Mutating an antibody against a Rieske protein

The target is a Rieske (2Fe-2S) protein from a Planctomycetota bacterium, possibly one domain of a longer chain. The site is mostly loops, with a few strand residues alongside.

Target sequence: MPLVRLCSIEEAPAPGKGAHFDVGDGPGIALFNVNGEFRAVEDNCPHMHAPLHDAICARGVITCLWHGWQFDLKTGVSLMSDRIRVKIYDVRLEGNAVFVDVPVSV

Starting antibody Fv: VH: QVQLVQSGAEVKKPGSSVKVSCKASGYIFNDYSHHWVRQAPGQGLEWMGVILPKYDLSDYNQRFKGRVTITADESTSTAYMELSSLRSEDTAVYYCARFDLEEKTLAYWGQGTLVTVSS VL: DIVMTQTPLSLSVTPGQPASISCRSSRSVRHTKDINLLHWYLQKPGQSPQLLIYKASNRFIGVPDRFSGSGSGTDFTLKISRVEAEDVGVYYCSQTFSYPPTFGQGTKLEIK

A model of the two together, with the target as the first chain:
């Protein structure tokens, strides 16, 4: 299923905030609101294996308040190491809903 | 030896503010987030907020609606929690605690600071 | 907020007997298949909380092996195989899956 519905626009996180959404049996998706634009990442720090959905979001960068790692939401690349990146997903708004495009071959 | 040593007990009047300190030793202060949790007499534990000293970033439980401010001083390895517009229901023991990445929880706690609010 | 519900709220146990405390969360605190962000604390009389069990089943350093934790998702159990006098206090479960981290209402353990 390449397109997955996360929520209605009214249920989506407020600007500067993130939210967790379950997708399959994995760690799920963290959806962030960057000044009205939505960005989606896998809800798992690939280095520390902790959730990301409560990270502070500013200027397209999330900072995990649990462990202090930072990620660029456009690229998924860690600001701490070029070799560490979180999986990102394309976000699509259709009707009153937020969708993400989840590749089948992940 | 990881230690978190908090400032002493305080008695405050309604409407005033209190600032509790938490001095860390035995580890690199900037490598950890520090959290504040309170416990009213005979009650359970309530998380108040967190600071990440490395970035001077903090976040708060919405229940406190801008009455709490959490700060840190890296040069003294000390975290601070300030609660303003005090009410009698803010009478509690206030704890600081360090979040540890392996445990993914608050593994080390300060001794607590009793704040009593009475008219 | 994720609500953590403990049962029972108090226990009175003869020394040497087992004890069991249940914790249920209002939604899953499972981060990955093997990581549940559910933890147990003991607050002895007059002391700050002390970490006992982290990530559902791992004993923190210095915690005796008579303490064990189990469960997944929303249902968790703390067991004490043989209660000793030093185990008196209030036991709390806690989750760190989502802000705010939340605690159960506590289970007071007493020796009879």
């Amino acid at each position: 299923m390449p397109l997955v519905r996360l929520c209605s626009i009214e249920e989506a996180p407020a600007p500067g905030k993130g939210a967790h959404f379950d997708v399959g049996d994995g760690p799920g998706i963290a959806l962030f609101n960057v000044n009205g634009e939505f960005r989606a990442v896998e809800d798992n720090c690939p280095h520390m294996h902790a959730p990301l959905h409560d990270a502070i979001c500013a200027r397209g960068v999330i900072t995990c308040l649990w462990h202090g790692w930072q990620f660029d939401l456009k690229t998924g690349v860690s600001l701490m190491s070029d070799r560490i990146r979180v999986k990102i997903y394309d976000v699509r708004l259709e009707g009153n809903a937020v969708f993400v495009d989840v590749p089948v071959s992940v | 030896q990881v230690q978190l040593v908090q400032s002493g007990a305080e008695v405050k009047k309604p409407g005033s503010s209190v600032k509790v300190s938490c001095k860390a030793s035995g580890y690199i202060f900037n490598d950890y987030s520090h959290h504040w949790v309170r416990q009213a007499p005979g009650q359970g534990l309530e998380w108040m907020g967190v600071i990440l000293p490395k970035y001077d970033l903090s976040d708060y439980n919405q229940r406190f609606k801008g009455r709490v401010t959490i700060t840190a001083d890296e040069s003294t390895s000390t975290a601070y929690m300030e609660l303003s517009s005090l009410r009698s229901e803010d009478t509690a023991v206030y704890y600081c605690a360090r979040f540890d990445l392996e445990e993914k929880t608050l593994a080390y706690w300060g001794q607590g600071t009793l704040v009593t609010v009475s008219s | 907020d994720i609500v953590m519900t403990q049962t029972p709220l108090s226990l009175s146990v003869t020394p040497g007997q087992p004890a069991s405390i249940s914790c249920r969360s209002s939604r899953s605190v499972r981060h990955t298949k093997d990581i549940n962000l559910l933890h147990w604390y003991l607050q002895k009389p007059g002391q700050s909380p002390q970490l006992l069990i982290y990530k559902a089943s791992n004993r923190f350093i210095g915690v005796p092996d008579r303490f064990s934790g189990s469960g997944s998702g929303t249902d968790f159990t703390l067991k004490i195989s043989r209660v000793e006098a030093e185990d008196v206090g209030v036991y709390y479960c806690s989750q760190t899956f989502s802000y705010p981290p939340t605690f159960g209402q506590g289970t007071k353990l007493e020796i009879k």

HC and LC mark the antibody's heavy and light chains, and unmarked residues belong to the target. Numbering runs sequentially along each chain. Initially, HC lies mainly over L65 to G68, and LC mainly over P51 to D54. Every structure and effect on binding here is computed, not measured. Each trial mutates the reference, the best design so far.

1. LC I35T alters a residue that only grazes H49. The modelled interaction is essentially unchanged, so the reference stays. Threonine makes no lasting contact, and the isoleucine probably contributes little.

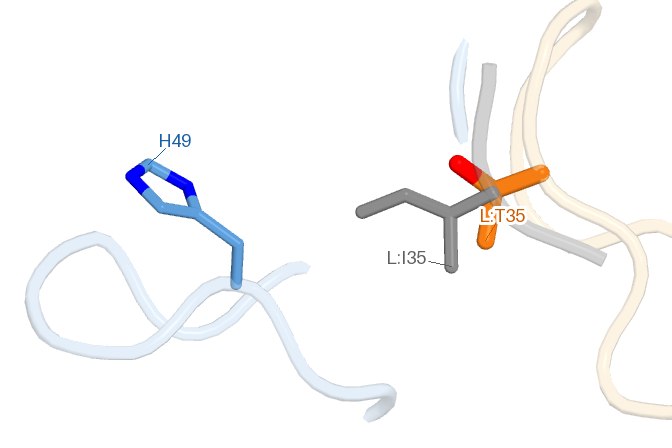
LC I35T beside H49, with the old side chain gray, the new one orange and target residues blue. Only one of the repeated predictions is pictured each time, with dashes for its possible hydrogen bonds; a bond that most other predictions lack is treated as absent in the text.

2. HC L52S and HC F99I replace a leucine against L65 and G68 and a ring against W66. The result is a much poorer predicted binder. Isoleucine still meets W66, but serine merely brushes G68, and HC Y55 loses its backbone hydrogen bond there. Lost nonpolar cover over L65 is a plausible cause, though the mutations are not separated.

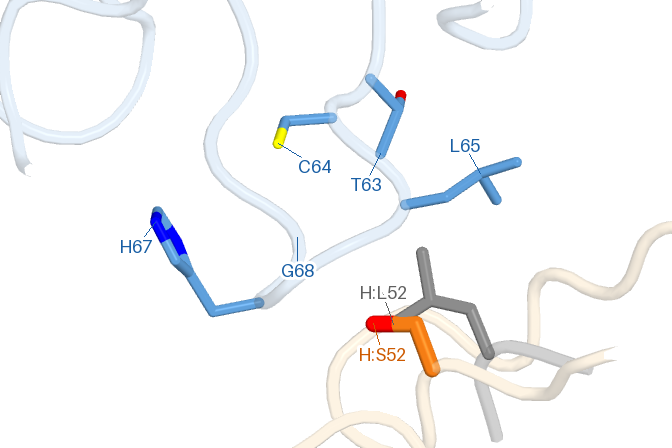
HC L52S near T63, L65 and G68.

3. HC D59K reverses the charge of a residue resting on L65. The modelled interaction gets stronger, and this becomes the reference. Lysine keeps the L65 contact, while HC L101, HC K104 and LC L37 now meet W66 and HC H35 leaves it. A positive charge may suit nearby D54 in this setting, but the contacts do not establish that.

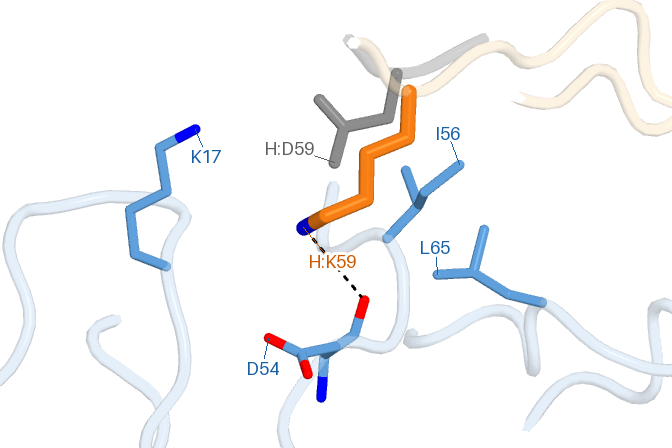
HC D59K with K17, D54, I56 and L65.

4. LC Y99W enlarges a ring that lies against D54 and L65 and hydrogen-bonds to D54 through its own backbone. Predicted binding weakens sharply. Tryptophan keeps these contacts and adds W66, so they do not explain the loss; the larger ring may crowd the site.

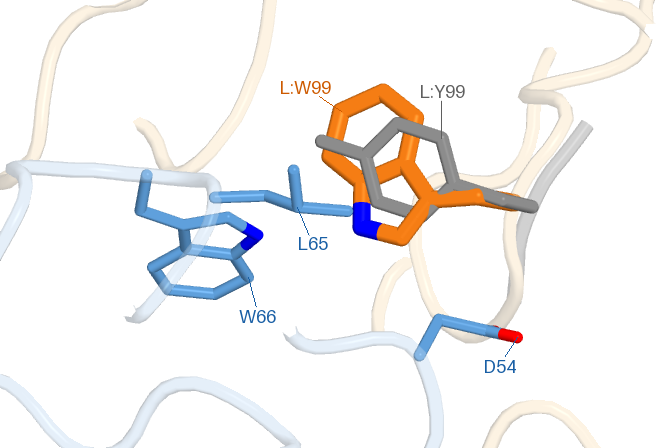
LC Y99W with D54, L65 and W66.

5. HC L52F, HC F99Y and HC L101K change residues touching, respectively, L65, W66, and the group M48, W66 and H67. This is a poorer predicted binder. Both new rings reach H67, but lysine retains only H67. Trading leucine's nonpolar contacts for a charge may be costly, although any of the three mutations could contribute.

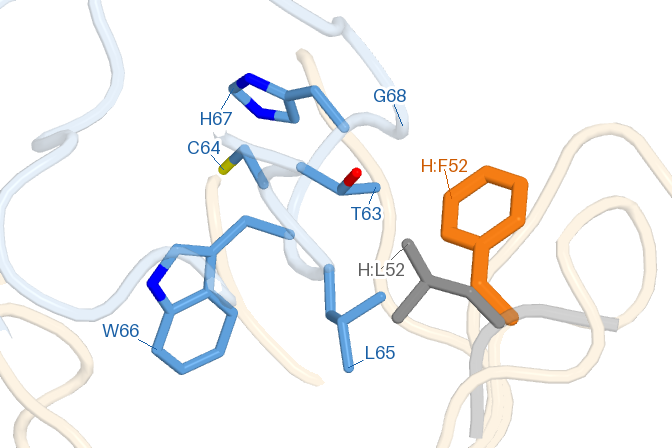
HC L52F beside the target stretch from T63 to G68.

6. HC F99V shrinks the side chain against W66. The modelled interaction holds about level, and the reference is kept. Valine still touches W66, and HC K59 forms a salt bridge with D54. A ring seems unnecessary here, which points suspicion in trial 2 toward HC L52S.

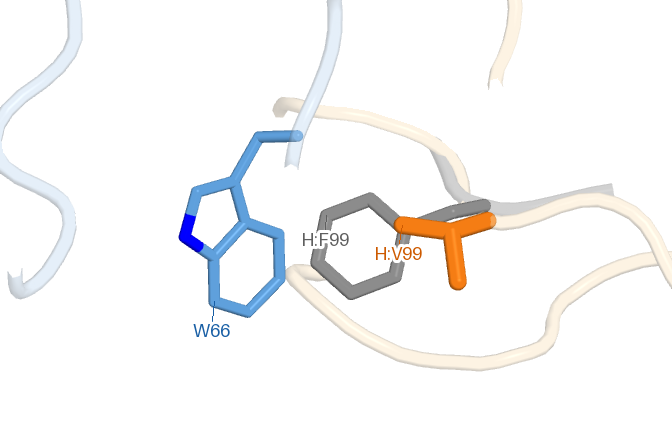
HC F99V next to W66.

7. HC K59L and LC F97V replace the lysine on L65 and a ring against H20 and H53. The modelled interaction gets much weaker. Leucine still meets L65, while valine keeps only the hydrogen bond from its backbone to H53. Valine is probably too short to reach the histidine rings, but losing the lysine may also matter.

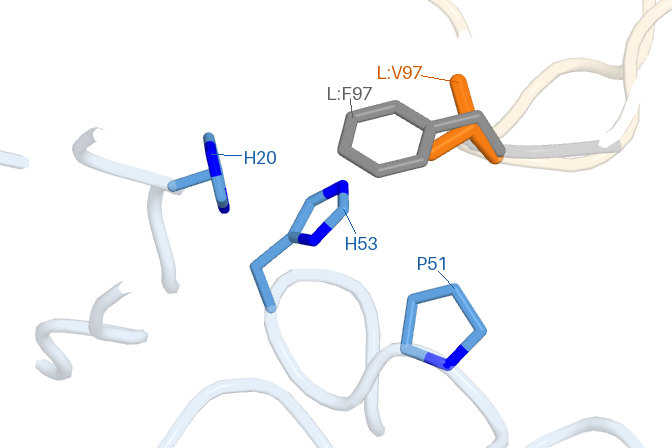
LC F97V with H20, P51 and H53.

8. HC S33T alters a residue in light contact with L65 and W66, and HC Y55L removes a tyrosine that touches G68 and M80 and hydrogen-bonds to the G68 backbone. The pair gives a better predicted binder and becomes the reference. Threonine's contacts remain faint, leucine settles against Q70, and HC L52 gains G68. The smaller leucine may let its loop sit more snugly, though neither mutation is tested alone.

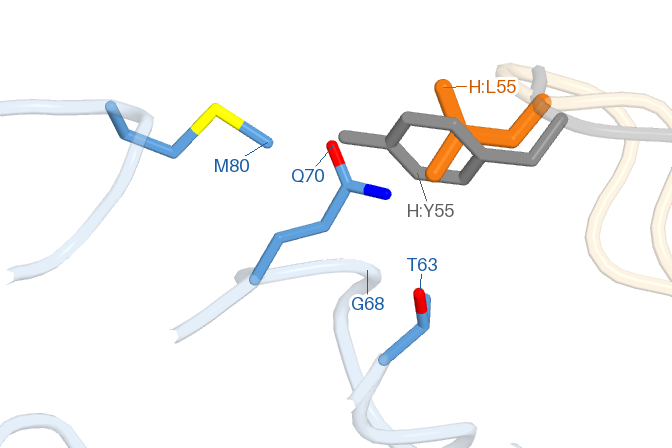
HC Y55L with T63, G68, Q70 and M80.

9. HC F99Q, LC L37I and LC Y99K change residues on W66, on P51 and W66, and on D54 and L65, respectively. Predicted binding falls steeply. The antibody cannot be placed reliably, so no new contacts can be read. Polar side chains may be unwelcome beside L65 and W66, but that is a guess.

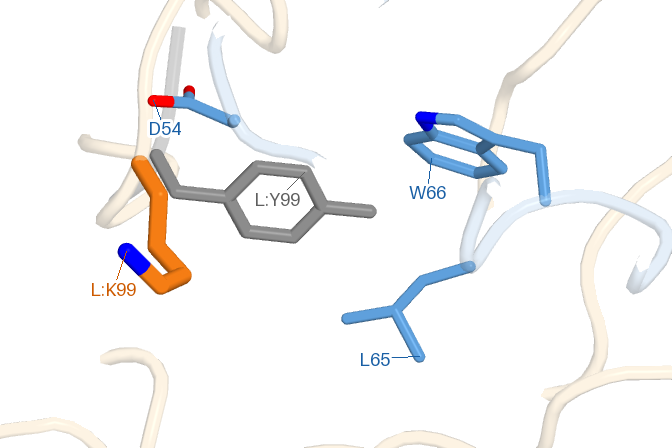
LC Y99K with D54, L65 and W66.

10. HC T33W, HC F99M and LC R27L replace a threonine skimming L65 and W66, the ring on W66, and an arginine grazing H20. The design is a far poorer predicted binder. Tryptophan touches I56 and C64 through H67, with hydrogen bonds to the target backbone, while HC L52 loses G68. Methionine keeps W66, and LC L27 has no stable contact. The tryptophan may displace its neighbours despite its own extensive contacts, though it is not isolated.

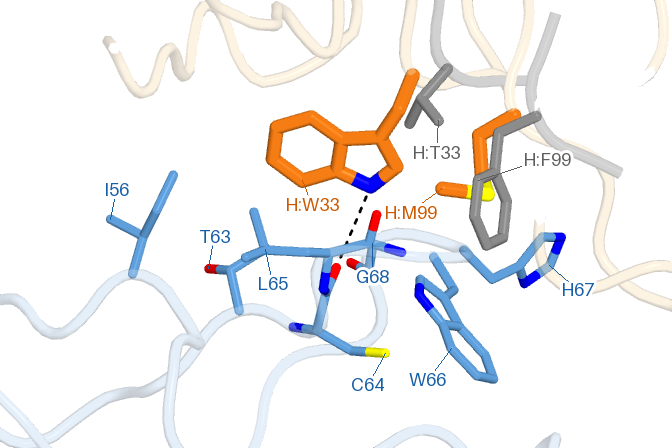
HC T33W and HC F99M with I56 and the stretch from T63 to G68.

11. HC L57A, HC K59L and LC S98A remove a leucine on I56 and T63, a lysine that meets L65 and hydrogen-bonds to the D54 backbone, and a serine hydrogen-bonded to H53. The modelled interaction becomes far weaker. Both alanines hardly reach the target, and HC L59 keeps only L65. The lost packing and hydrogen bonds probably add up.

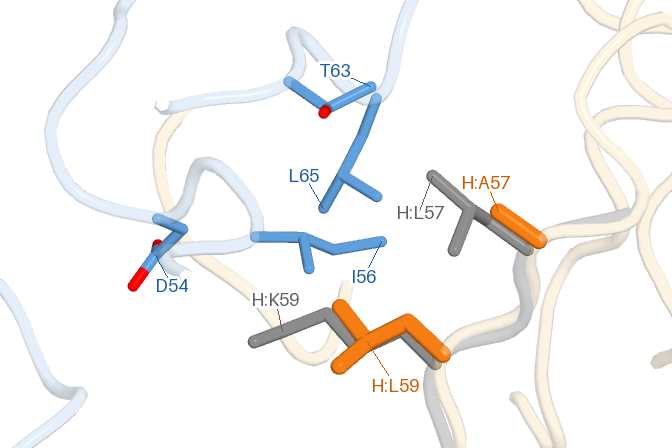
HC K59L and HC L57A with D54, I56, T63 and L65.

12. LC F97L and LC S98N change the ring against H20, P51 and H53, and the serine bonded to H53. Predicted binding weakens. Asparagine preserves the hydrogen bond, and leucine keeps P51 and H53 but misses H20. As in trial 7, this suggests that the ring's reach matters, though again another mutation is present.

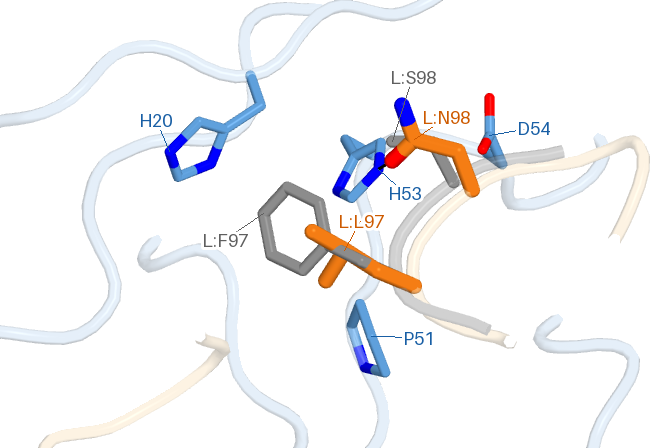
LC F97L and LC S98N with H20, P51, H53 and D54.

13. HC L101Y replaces the leucine lying among M48, W66 and H67. The modelled interaction gets weaker. Tyrosine retains M48 and H67 but loses W66, as lysine did in trial 5. A compact, branched side chain probably fits this nonpolar spot better.

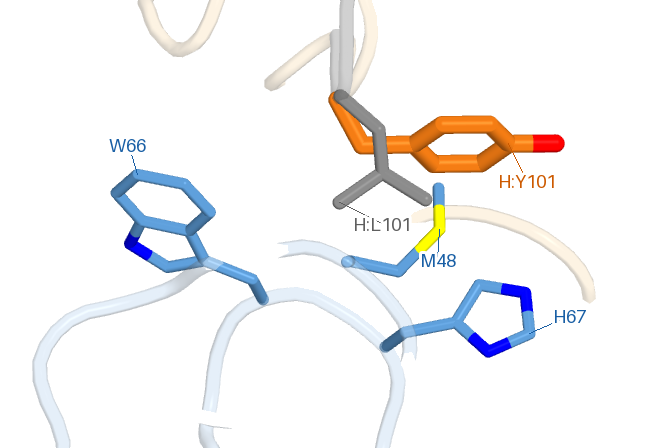
HC L101Y with M48, W66 and H67.

14. HC T33S, HC S58A and LC Y99L alter residues lightly touching L65 and W66, lightly touching I56, and lying on D54 and L65, respectively. Predicted binding hardly moves, and the reference stands. HC S33 hydrogen-bonds to the W66 backbone, alanine still grazes I56, and leucine reproduces the tyrosine's contacts. The tyrosine hydroxyl therefore seems dispensable, unless the mutations offset one another.

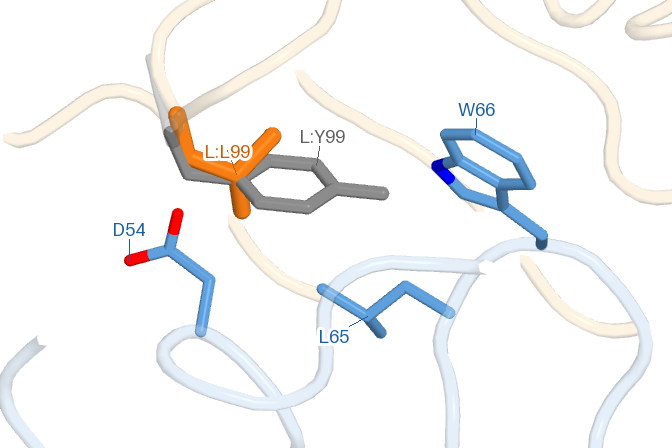
LC Y99L with D54, L65 and W66.

15. HC K59D, LC Y99F and LC P101F replace the lysine on L65 and the D54 backbone, the tyrosine on D54 and L65, and a proline without steady target contact. The modelled interaction gets stronger, making this the reference. Aspartate only brushes D54 and L65, LC F99 keeps the tyrosine's contacts, and LC F101 grazes W66. HC T33 and HC V50 now press on L65. Better nonpolar enclosure of L65 may outweigh losing the lysine, but no single mutation can be credited.

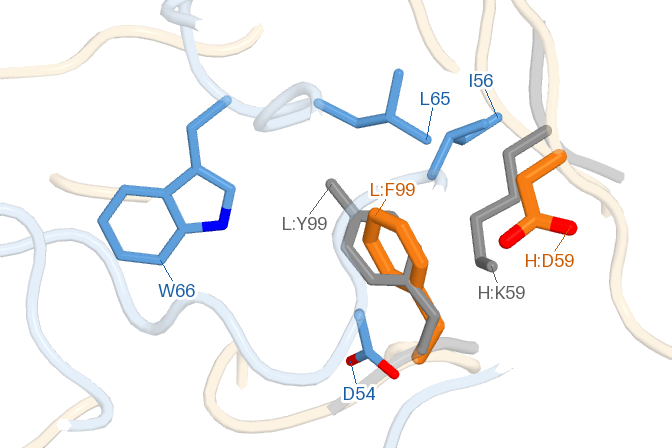
LC Y99F and HC K59D with D54, I56, L65 and W66.

The best design comes from trial 15 and is a far better predicted binder than the start, with a confidently modelled interface. It carries HC S33T, HC Y55L, LC Y99F and LC P101F, while HC 59 is back to its original aspartate.

Final design: VH: QVQLVQSGAEVKKPGSSVKVSCKASGYIFNDYTHHWVRQAPGQGLEWMGVILPKLDLSDYNQRFKGRVTITADESTSTAYMELSSLRSEDTAVYYCARFDLEEKTLAYWGQGTLVTVSS VL: DIVMTQTPLSLSVTPGQPASISCRSSRSVRHTKDINLLHWYLQKPGQSPQLLIYKASNRFIGVPDRFSGSGSGTDFTLKISRVEAEDVGVYYCSQTFSFPFTFGQGTKLEIK

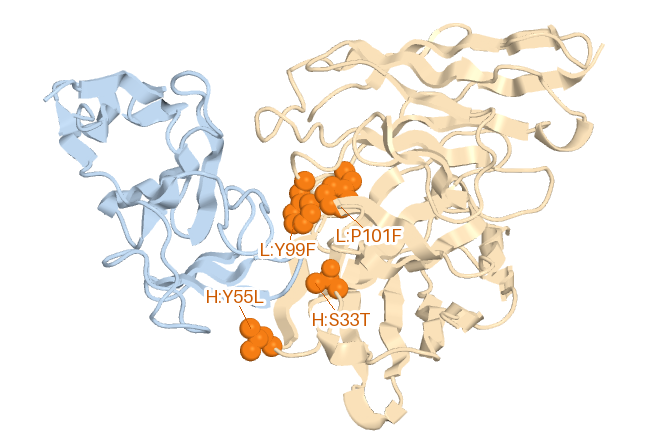
The final complex, with the target pale blue, the binder pale orange and side chains that differ from the start as orange spheres.

The predictions favor close, moderately sized nonpolar packing around L65 and W66. That means leucines at HC 52 and HC 101, a hydrophobic residue at HC 99 (phenylalanine or valine), and phenylalanine at LC 99, where tyrosine and apparently leucine also serve. Alongside, they favor a small residue at HC 33, leucine at HC 55 against Q70, and leucine at HC 57 against I56 and T63. Around H20 and H53, they favor a ring at LC 97 and a hydrogen-bonding side chain at LC 98. The preferred charge at HC 59 appears to depend on its surroundings.

The clearest things to avoid are tryptophan at LC 99 and tyrosine at HC 101, each of which weakens predicted binding alone. Combined mutations also argue, less firmly, against bulk at HC 33, leucine at HC 59, shortening HC 52, HC 57 or LC 97, and polar replacements for the nonpolar residues beside L65 and W66.